The starting design is a 64-residue minibinder that lays two helices against its target, a bacterial PIN domain-containing protein.

The target's sequence: MRVLLDTNILLWALIAPERLAPDIRAVLENPATEVLFSAASLWEIAIKAGLGRADFAVKPAEILAAALDSGFVELPVHAAAALRVMTLPPHHRDPFDRLLIAQAMSEPAVLYTADTQLGVYSELVRMV

The binder's starting sequence: QLTIEELKIKLDQMSKGLEILFDKYEASGKKDKEVEEAFKRAEGEFLPFFLSLQKQIAEEAANQ

Computed backbone of the complex, before any changes:
């Protein structure tokens, strides 16, 4: 099973795993699960941390290191995923989230998110 | 050529611009086709810029 984490779920998995439901944590800890995270999430974190937001007091390099140490696989943004974003209806505000949806559809992977607004895009989106 | 910091600032500006356009579109009840087209056009500019940034960083890492 291939699972792509959105930015918030990635941060929770690495630095606040108690915020994840136990069944979601068990999926992420299962060696049969391929856990993916996107380069887009690292850039989202870098941009928001650079703005001095207290709720983003994490460093992108530390998140990358922790993800790799956890056995998570980095997913670069390929042109095919970027082109797929252009086909998405405008249901959601955040361009990084729209890119994550397109990546999940292109792999394919199940996208784990806490944002209920993303569920309108695809059956691949799972609210966690 | 833009530095990494300049690229971060530009990505932030483009992301905020997309959010403003989406907010106008949503305020119209998702019926303003001109704003919808402006949103799609702006996203069409954001995505290639993001891909160019990703490529530039990967090339710099490969040359280290």
């Amino acid at each position: 099973m291939r699972v792509l984490l959105d930015t918030n779920i990635l941060l929770w998995a690495l630095i606040a795993p108690e915020r994840l439901a136990p069944d979601i944590r068990a999926v992420l800890e299962n060696p049969a699960t391929e856990v993916l995270f996107s380069a887009a999430s690292l850039w989202e974190i870098a941009i928001k941390a650079g703005l001095g937001r207290a709720d983003f007091a994490v460093k992108p390099a530390e998140i990358l290191a922790a993800a790799l140490d956890s056995g998570f696989v980095e997913l670069p943004v390929h042109a095919a995923a970027a082109l797929r974003v252009m086909t998405l209806p405008p249901h959601h505000r955040d361009p990084f989230d729209r890119l994550l949806i397109a990546q999940a559809m292109s792999e394919p992977a199940v996208l784990y998110t806490a944002d209920t607004q993303l569920g309108v895009y695809s059956e691949l989106v799972r609210m966690v | 050529q833009l530095t990494i910091e300049e690229l971060k600032i530009k990505l932030d500006q483009m992301s905020k611009g997309l959010e403003i356009l989406f907010d106008k579109y949503e305020a119209s009840g998702k019926k303003d086709k001109e704003v919808e087209e402006a949103f799609k056009r702006a996203e069409g500019e954001f995505l290639p810029f993001f891909l160019s940034l990703q490529k530039q960083i990967a090339e710099e890492a490969a040359n280290q």

Every structure and binding effect described here comes from computational prediction, and none has been measured.

Along the binder's first helix, K8 meets the target's W43, L11 and D12 meet its I47, and L18 meets its P95. Farther on, E19, F22, D23 and Y25 face a target loop running from P90 to D94. The second helix starts beside that loop, pairs E43 with the target's R98, and sets F46, L47, F50 and L51 on a largely nonpolar surface before returning to the target's W43.

Begin with the binder's K40, on the second helix, which only grazes the target's M86. Can you tell me what K40F does to affinity? It leaves the predicted affinity about unchanged. The new ring rests on the target's P90, but the contact brings no clear benefit here, and the starting design remains the best design so far.

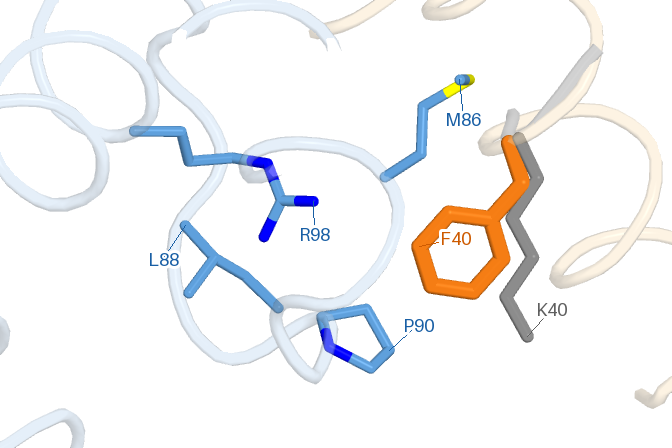
K40F near the target's M86, L88, P90 and R98, with the old side chain in gray, the new one in orange and target residues in blue. These views use one predicted model apiece and draw its polar contacts as dashes; the text counts only contacts that most of the models share.

Next door, the binder's F39 lies against the target's P90 and R98. Would F39W be a stronger or a weaker candidate? Neither; its modelled binding seems equivalent. Tryptophan touches the same residues, which suggests that the larger ring fits but has little to add. F39 stays.

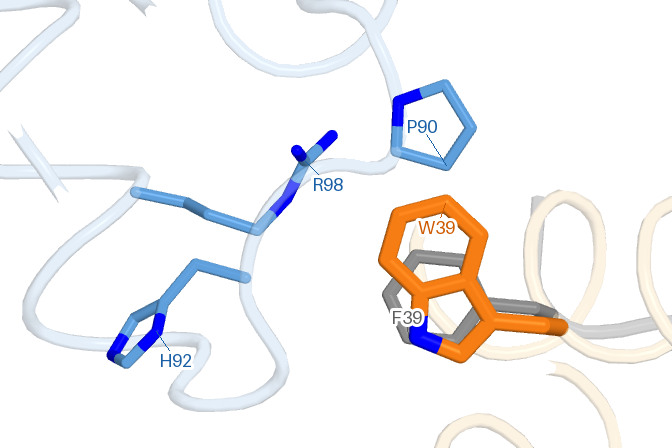
F39W beside the target's P90, H92 and R98.

Toward the end of the second helix, Q54 touches the target's P76 and V77 and makes a hydrogen bond to the V77 backbone. Should Q54I go into the design? No; it is predicted to undermine binding. The mutant cannot be placed reliably on the target, so its contacts are unknown. An isoleucine side chain cannot make that hydrogen bond, however, and this is a plausible cause.

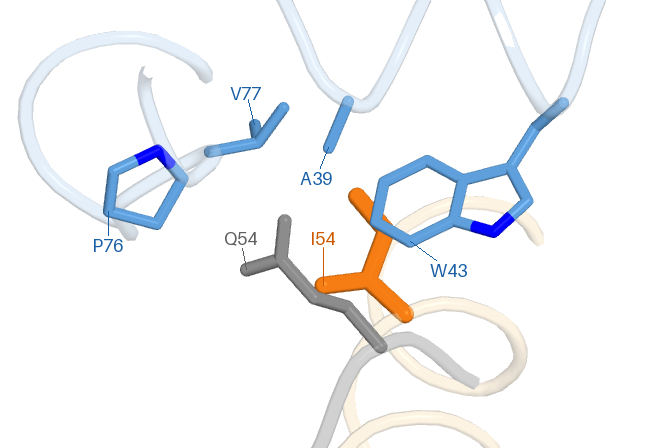
Q54I with the target's A39, W43, P76 and V77.

On the first helix, D12 sits against the target's I47. Suppose we introduce D12V: what happens to binding? It is expected to weaken. There is no dependable model of this complex, so contacts cannot tell us why. We can say only that a nonpolar neighbor on the target does not guarantee that a nonpolar swap will help.

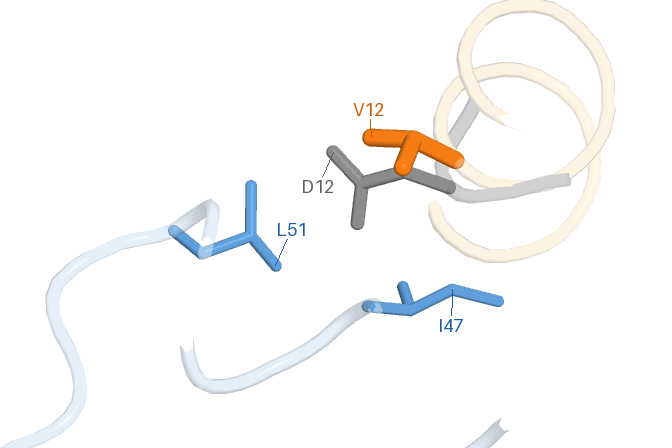
D12V next to the target's I47 and L51.

The binder's L53, on the second helix, leans on the target's W43. Does L53A show enhanced affinity over the best design so far? Yes, its predicted affinity is greatly enhanced, and the swap is carried forward. Alanine still touches W43, and the binder's L7 now reaches that ring too. The binder's S15 and L47 gain the target's P95 and L99, respectively, while its L11 loses the target's I47. The leucine may be too bulky for this spot, so that trimming it lets both helices settle more favorably.

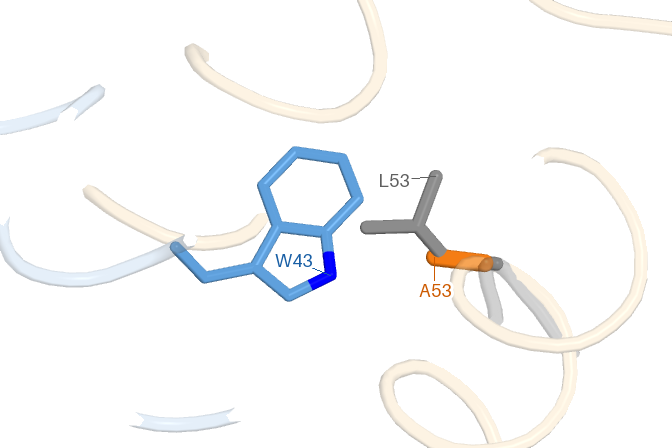
L53A beside the target's W43.

Back on the first helix, F22 spreads across the target's P90, H91, H92 and R93. Tell me, what does F22T do to affinity? It lowers the predicted affinity sharply relative to the L53A design. No trustworthy bound arrangement emerges, but threonine is short and partly polar, and it probably cannot cover the stretch of loop that the flat ring spans.

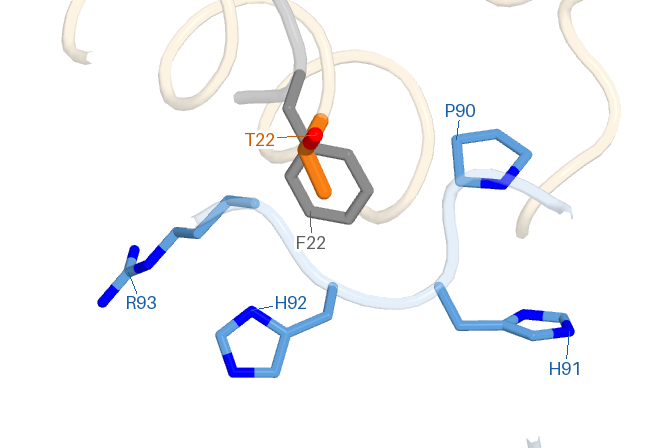
F22T at the target's P90, H91, H92 and R93.

Stay with that ring and the same target loop. Would F22S make a stronger or a weaker candidate than the best design so far? Far weaker, by the prediction. Again the binder's placement is uncertain. Serine, like threonine, offers a hydroxyl, which seems a poor substitute for a broad aromatic face.

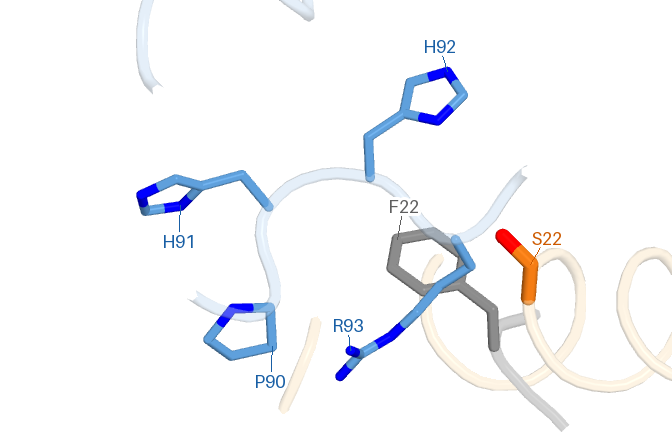
F22S with the target loop from P90 to R93.

A turn farther along, the binder's Y25 rests on the target's P90. Should Y25K be carried forward? No; computed binding suffers. Lysine still reaches P90, so the difference may lie in the quality of the contact. Aromatic rings stack well against proline, whereas a flexible, charged chain offers no comparable flat surface.

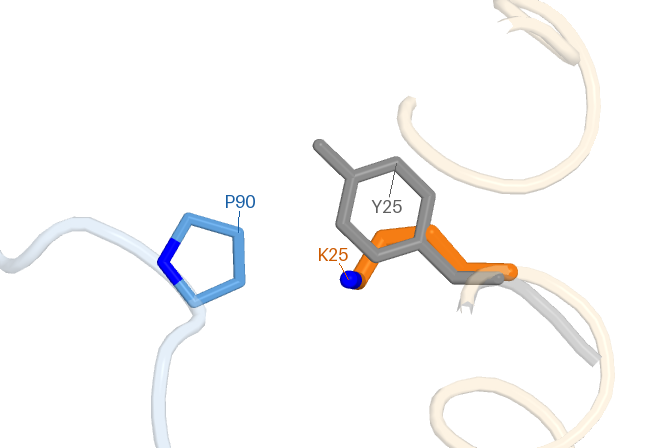
Y25K beside the target's P90.

On the second helix, F50 nestles among the target's A40, W43, V77 and L99. Suppose the binder carries F50I: what becomes of its binding? The prediction is that it weakens. Isoleucine only brushes the target's A40, V77, F96 and L99, and no longer meets W43. Elsewhere the binder's L11 regains the target's I47, but its S15 and L51 lose the target's P95 and A82, respectively. Being nonpolar is apparently not enough, and this site seems to need the ring's reach.

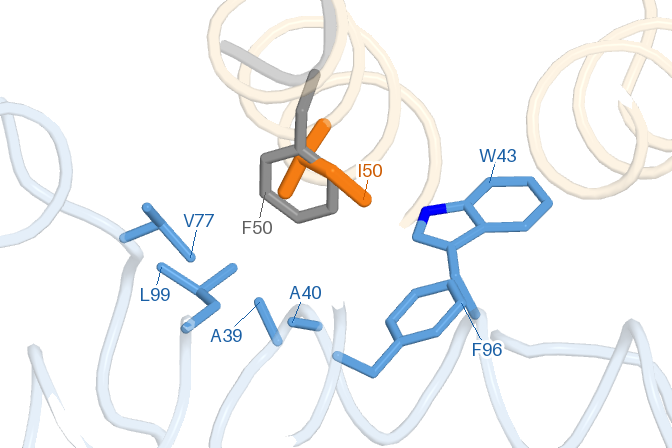
F50I among the target's A39, A40, W43, V77, F96 and L99.

The binder's E19, on the first helix, forms a salt bridge with the target's R93 while lying close to the like charge of its D94. Does E19F bind more tightly than the best design so far? No, modelled affinity is greatly diminished. The ring lies against both R93 and D94, and the binder's D23 stops packing against R93. New contacts from the binder's L11 and F50 to the target's I47 and F96 do not compensate. The likely trouble is that a salt bridge gives way to a bulky, oily group between charged residues.

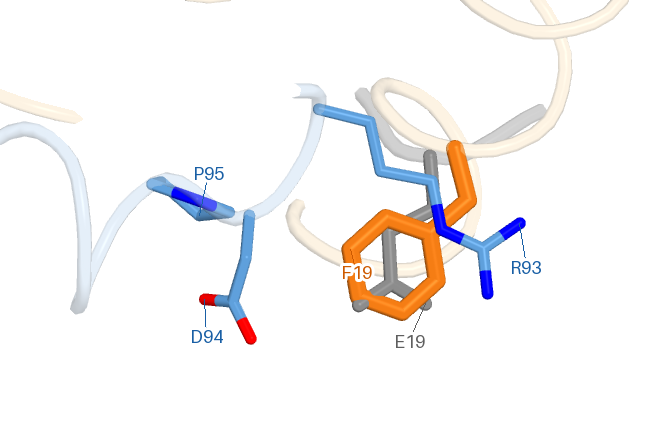
E19F facing the target's R93, D94 and P95.

Return to the binder's F22, lying along the target loop from P90 to R93. What would you say F22G does to affinity? It lowers the computed affinity by a wide margin. Glycine keeps only a glancing contact with R93, and the binder's E19 loses its salt bridge to that residue, although L11 picks up the target's I47. Taken with the threonine and serine mutants, this suggests that the ring both covers the loop and helps hold its neighbors in place.

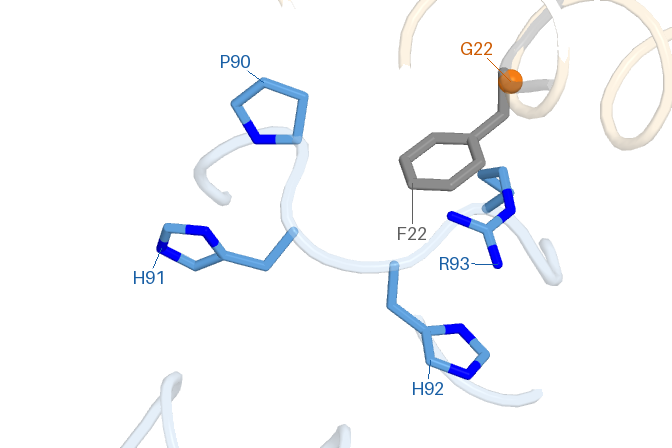
F22G alongside the target's P90, H91, H92 and R93.

The binder's L18, on the first helix, presses against the target's P95. Would L18I be a stronger or a weaker candidate? Stronger, the prediction says, making L18I/L53A the best design so far. Isoleucine touches the same proline, and the binder's D23 no longer packs against the target's R93. These contacts do not explain the gain, though branching closer to the backbone may give a snugger fit.

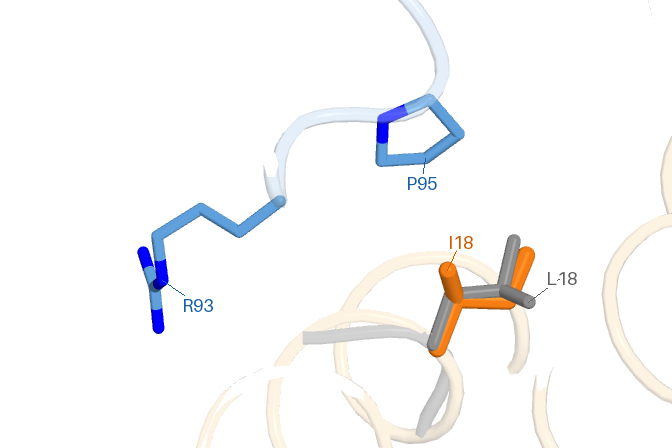
L18I near the target's R93 and P95.

Early in the second helix, E36 now only skims the target's P90. Should the charge reversal E36K go into the design? It is optional, since predicted binding seems unaffected. Lysine skims P90 just as lightly, so charge probably matters little at this edge of the interface. E36 is retained.

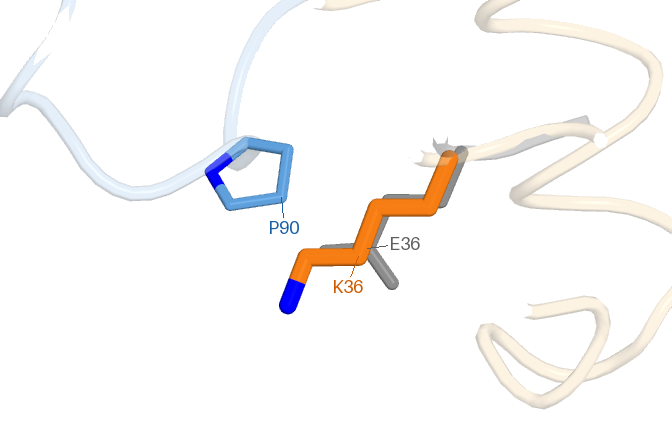
E36K near the target's P90.

Near the other end of that helix, Q56 makes no lasting contact with the target. Suppose Q56K is introduced: what happens to binding? It is expected to weaken. Lysine makes no lasting contact either, yet the binder's F39 and L51 lose the target's P90 and A79, respectively, while its K30 gains a hydrogen bond to the P90 backbone. The effect may come from a shift in how the binder sits, but nothing at position 56 itself accounts for it.

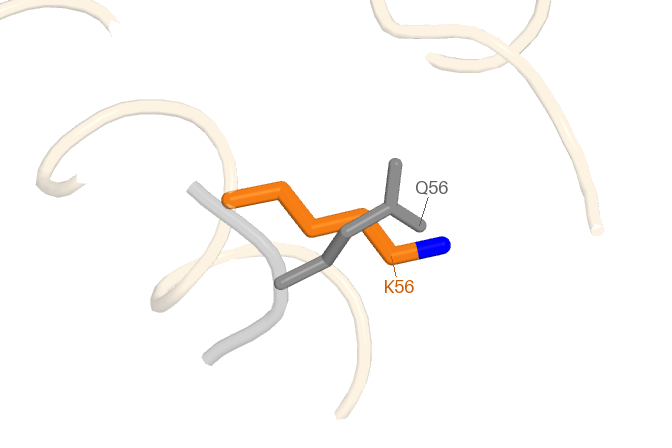
Q56K, with the old binder laid onto the new pose and no target residue close enough to be drawn.

In the best design so far, L11 on the first helix touches the target's W43. Does L11M show enhanced affinity? No, the predicted affinity is comparable, and leucine stays. Methionine keeps W43 and also reaches the target's I47 and F96. Perhaps the cost of ordering its more flexible chain offsets the extra contact.

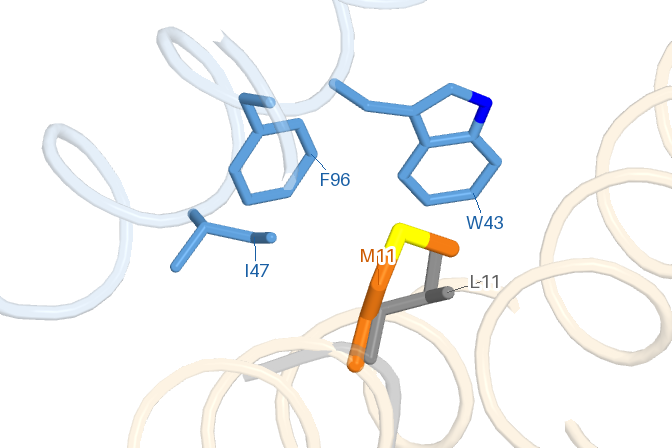
L11M with the target's W43, I47 and F96.

Consider again the binder's E19, paired with the target's R93 and close to its D94. Can you tell me what E19N does to affinity? It lowers the modelled affinity. Asparagine still touches R93 but forms no salt bridge, while the binder's F50 gains the target's F96. Any relief from removing a negative charge near D94 seems too small to repay the lost pairing.

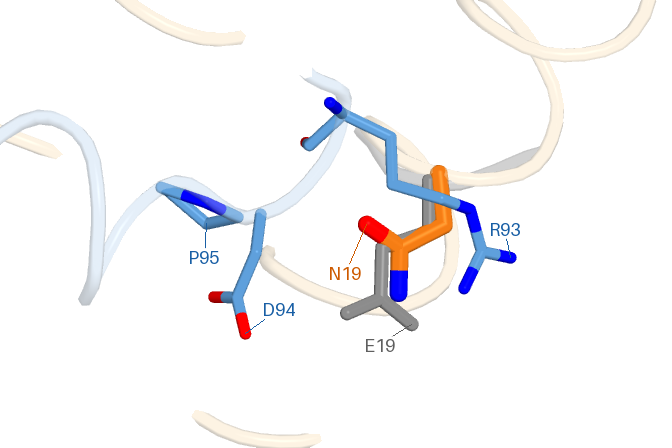
E19N beside the target's R93, D94 and P95.

The binder's K40 still just grazes the target's M86. Would K40F, made this time in the L18I/L53A design, give a stronger or a weaker candidate? Stronger, as predicted binding goes, so L18I/K40F/L53A becomes the best design so far. The ring lands on the target's P90, joining the binder's F22, Y25 and F39 around that proline. The same contact makes no clear difference in the starting design, so the intervening swaps may seat the binder in a way that lets it count. We cannot tell which of them matters for this.

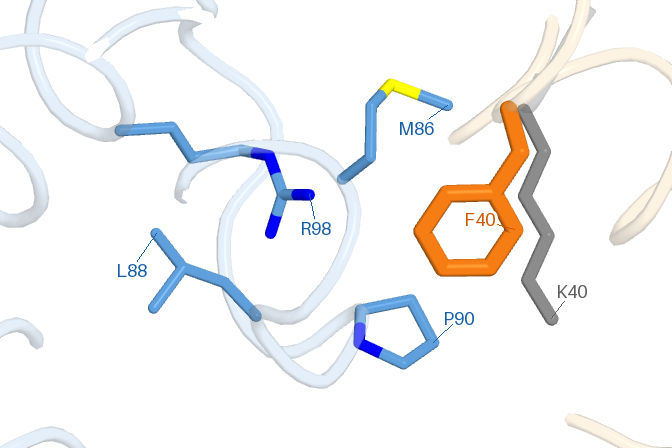
K40F in the L18I/L53A design, with the target's M86, L88, P90 and R98.

In this design, too, the binder's E19 bridges to the target's R93 with D94 nearby. Should E19Q be carried forward? It is optional; computed binding is about the same, and glutamate stays. Glutamine makes a hydrogen bond to R93 and lies against R93, D94 and P95, while the binder's S15 gains the target's F96. With glutamate's length but no charge, it plausibly trades the salt bridge for a hydrogen bond and less repulsion. Neither the shorter asparagine nor the nonpolar phenylalanine keeps such a polar link.

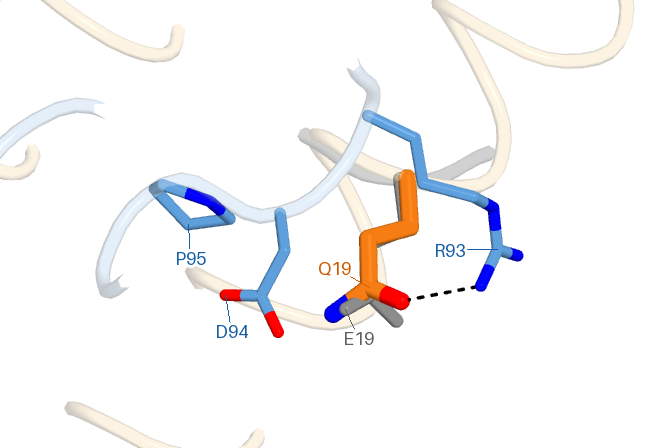
E19Q facing the target's R93, D94 and P95.

Now look again at the binder's L11, resting on the target's W43. Does L11Y improve on the affinity of the best design so far? No, predicted affinity falls steeply. Tyrosine touches the target's W43, I47 and F96, and the binder's F50 also gains F96, but its K8 loses the target's W43 and A46, and its D12 loses I47. Methionine reaches the same target residues without those losses, so the rigid, bulky ring probably pushes this part of the first helix out of place.

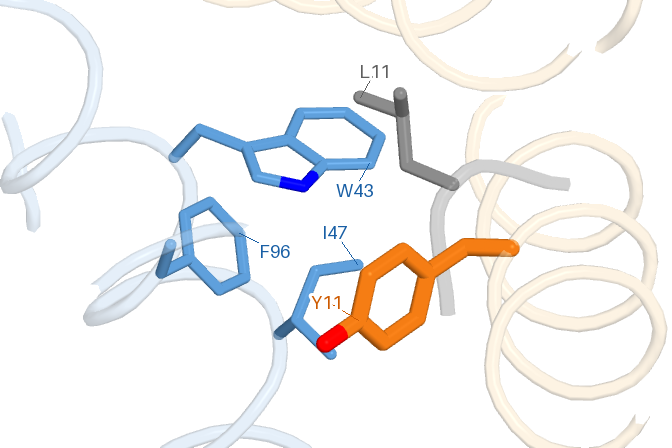
L11Y among the target's W43, I47 and F96.

The best design overall is L18I/K40F/L53A, which has a confidently modelled interface and is predicted to bind far better than the start.

Its sequence: QLTIEELKIKLDQMSKGIEILFDKYEASGKKDKEVEEAFFRAEGEFLPFFLSAQKQIAEEAANQ

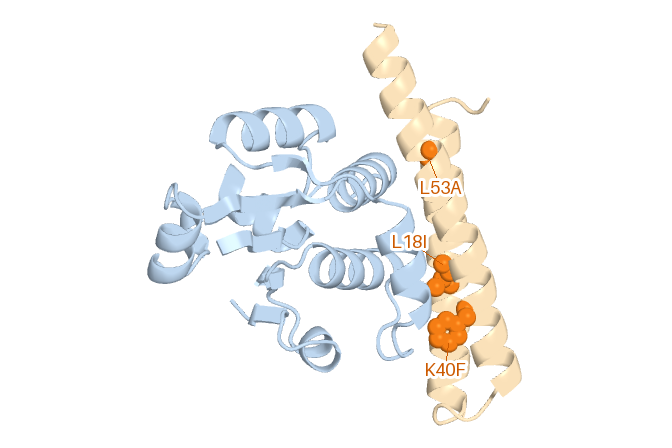
The whole final complex, with the target in pale blue, the binder in pale orange and the side chains that differ from the start (I18, F40 and A53) as orange spheres.

So what does this target want from a binder? The predictions favor aromatic rings around its P90 loop: the binder's F22 above all, along with Y25, either phenylalanine or tryptophan at 39, and F40 once I18 and A53 are present. They favor a polar side chain at binder position 19 that is long enough to bond with the target's R93, either glutamate or glutamine, and isoleucine over leucine at 18, against the target's P95. On the second helix, they favor the full ring of F50 in its nonpolar site, a small residue at 53 beside the target's W43, and Q54 with its hydrogen bond to the target's V77 backbone.

The predictions argue against small residues at binder position 22, phenylalanine or asparagine at 19, lysine at 25 or 56, valine at 12, and isoleucine at 50 or 54. They also suggest that the target's W43 is easily crowded: leucine or methionine suits binder position 11 far better than tyrosine, and alanine suits position 53 far better than leucine.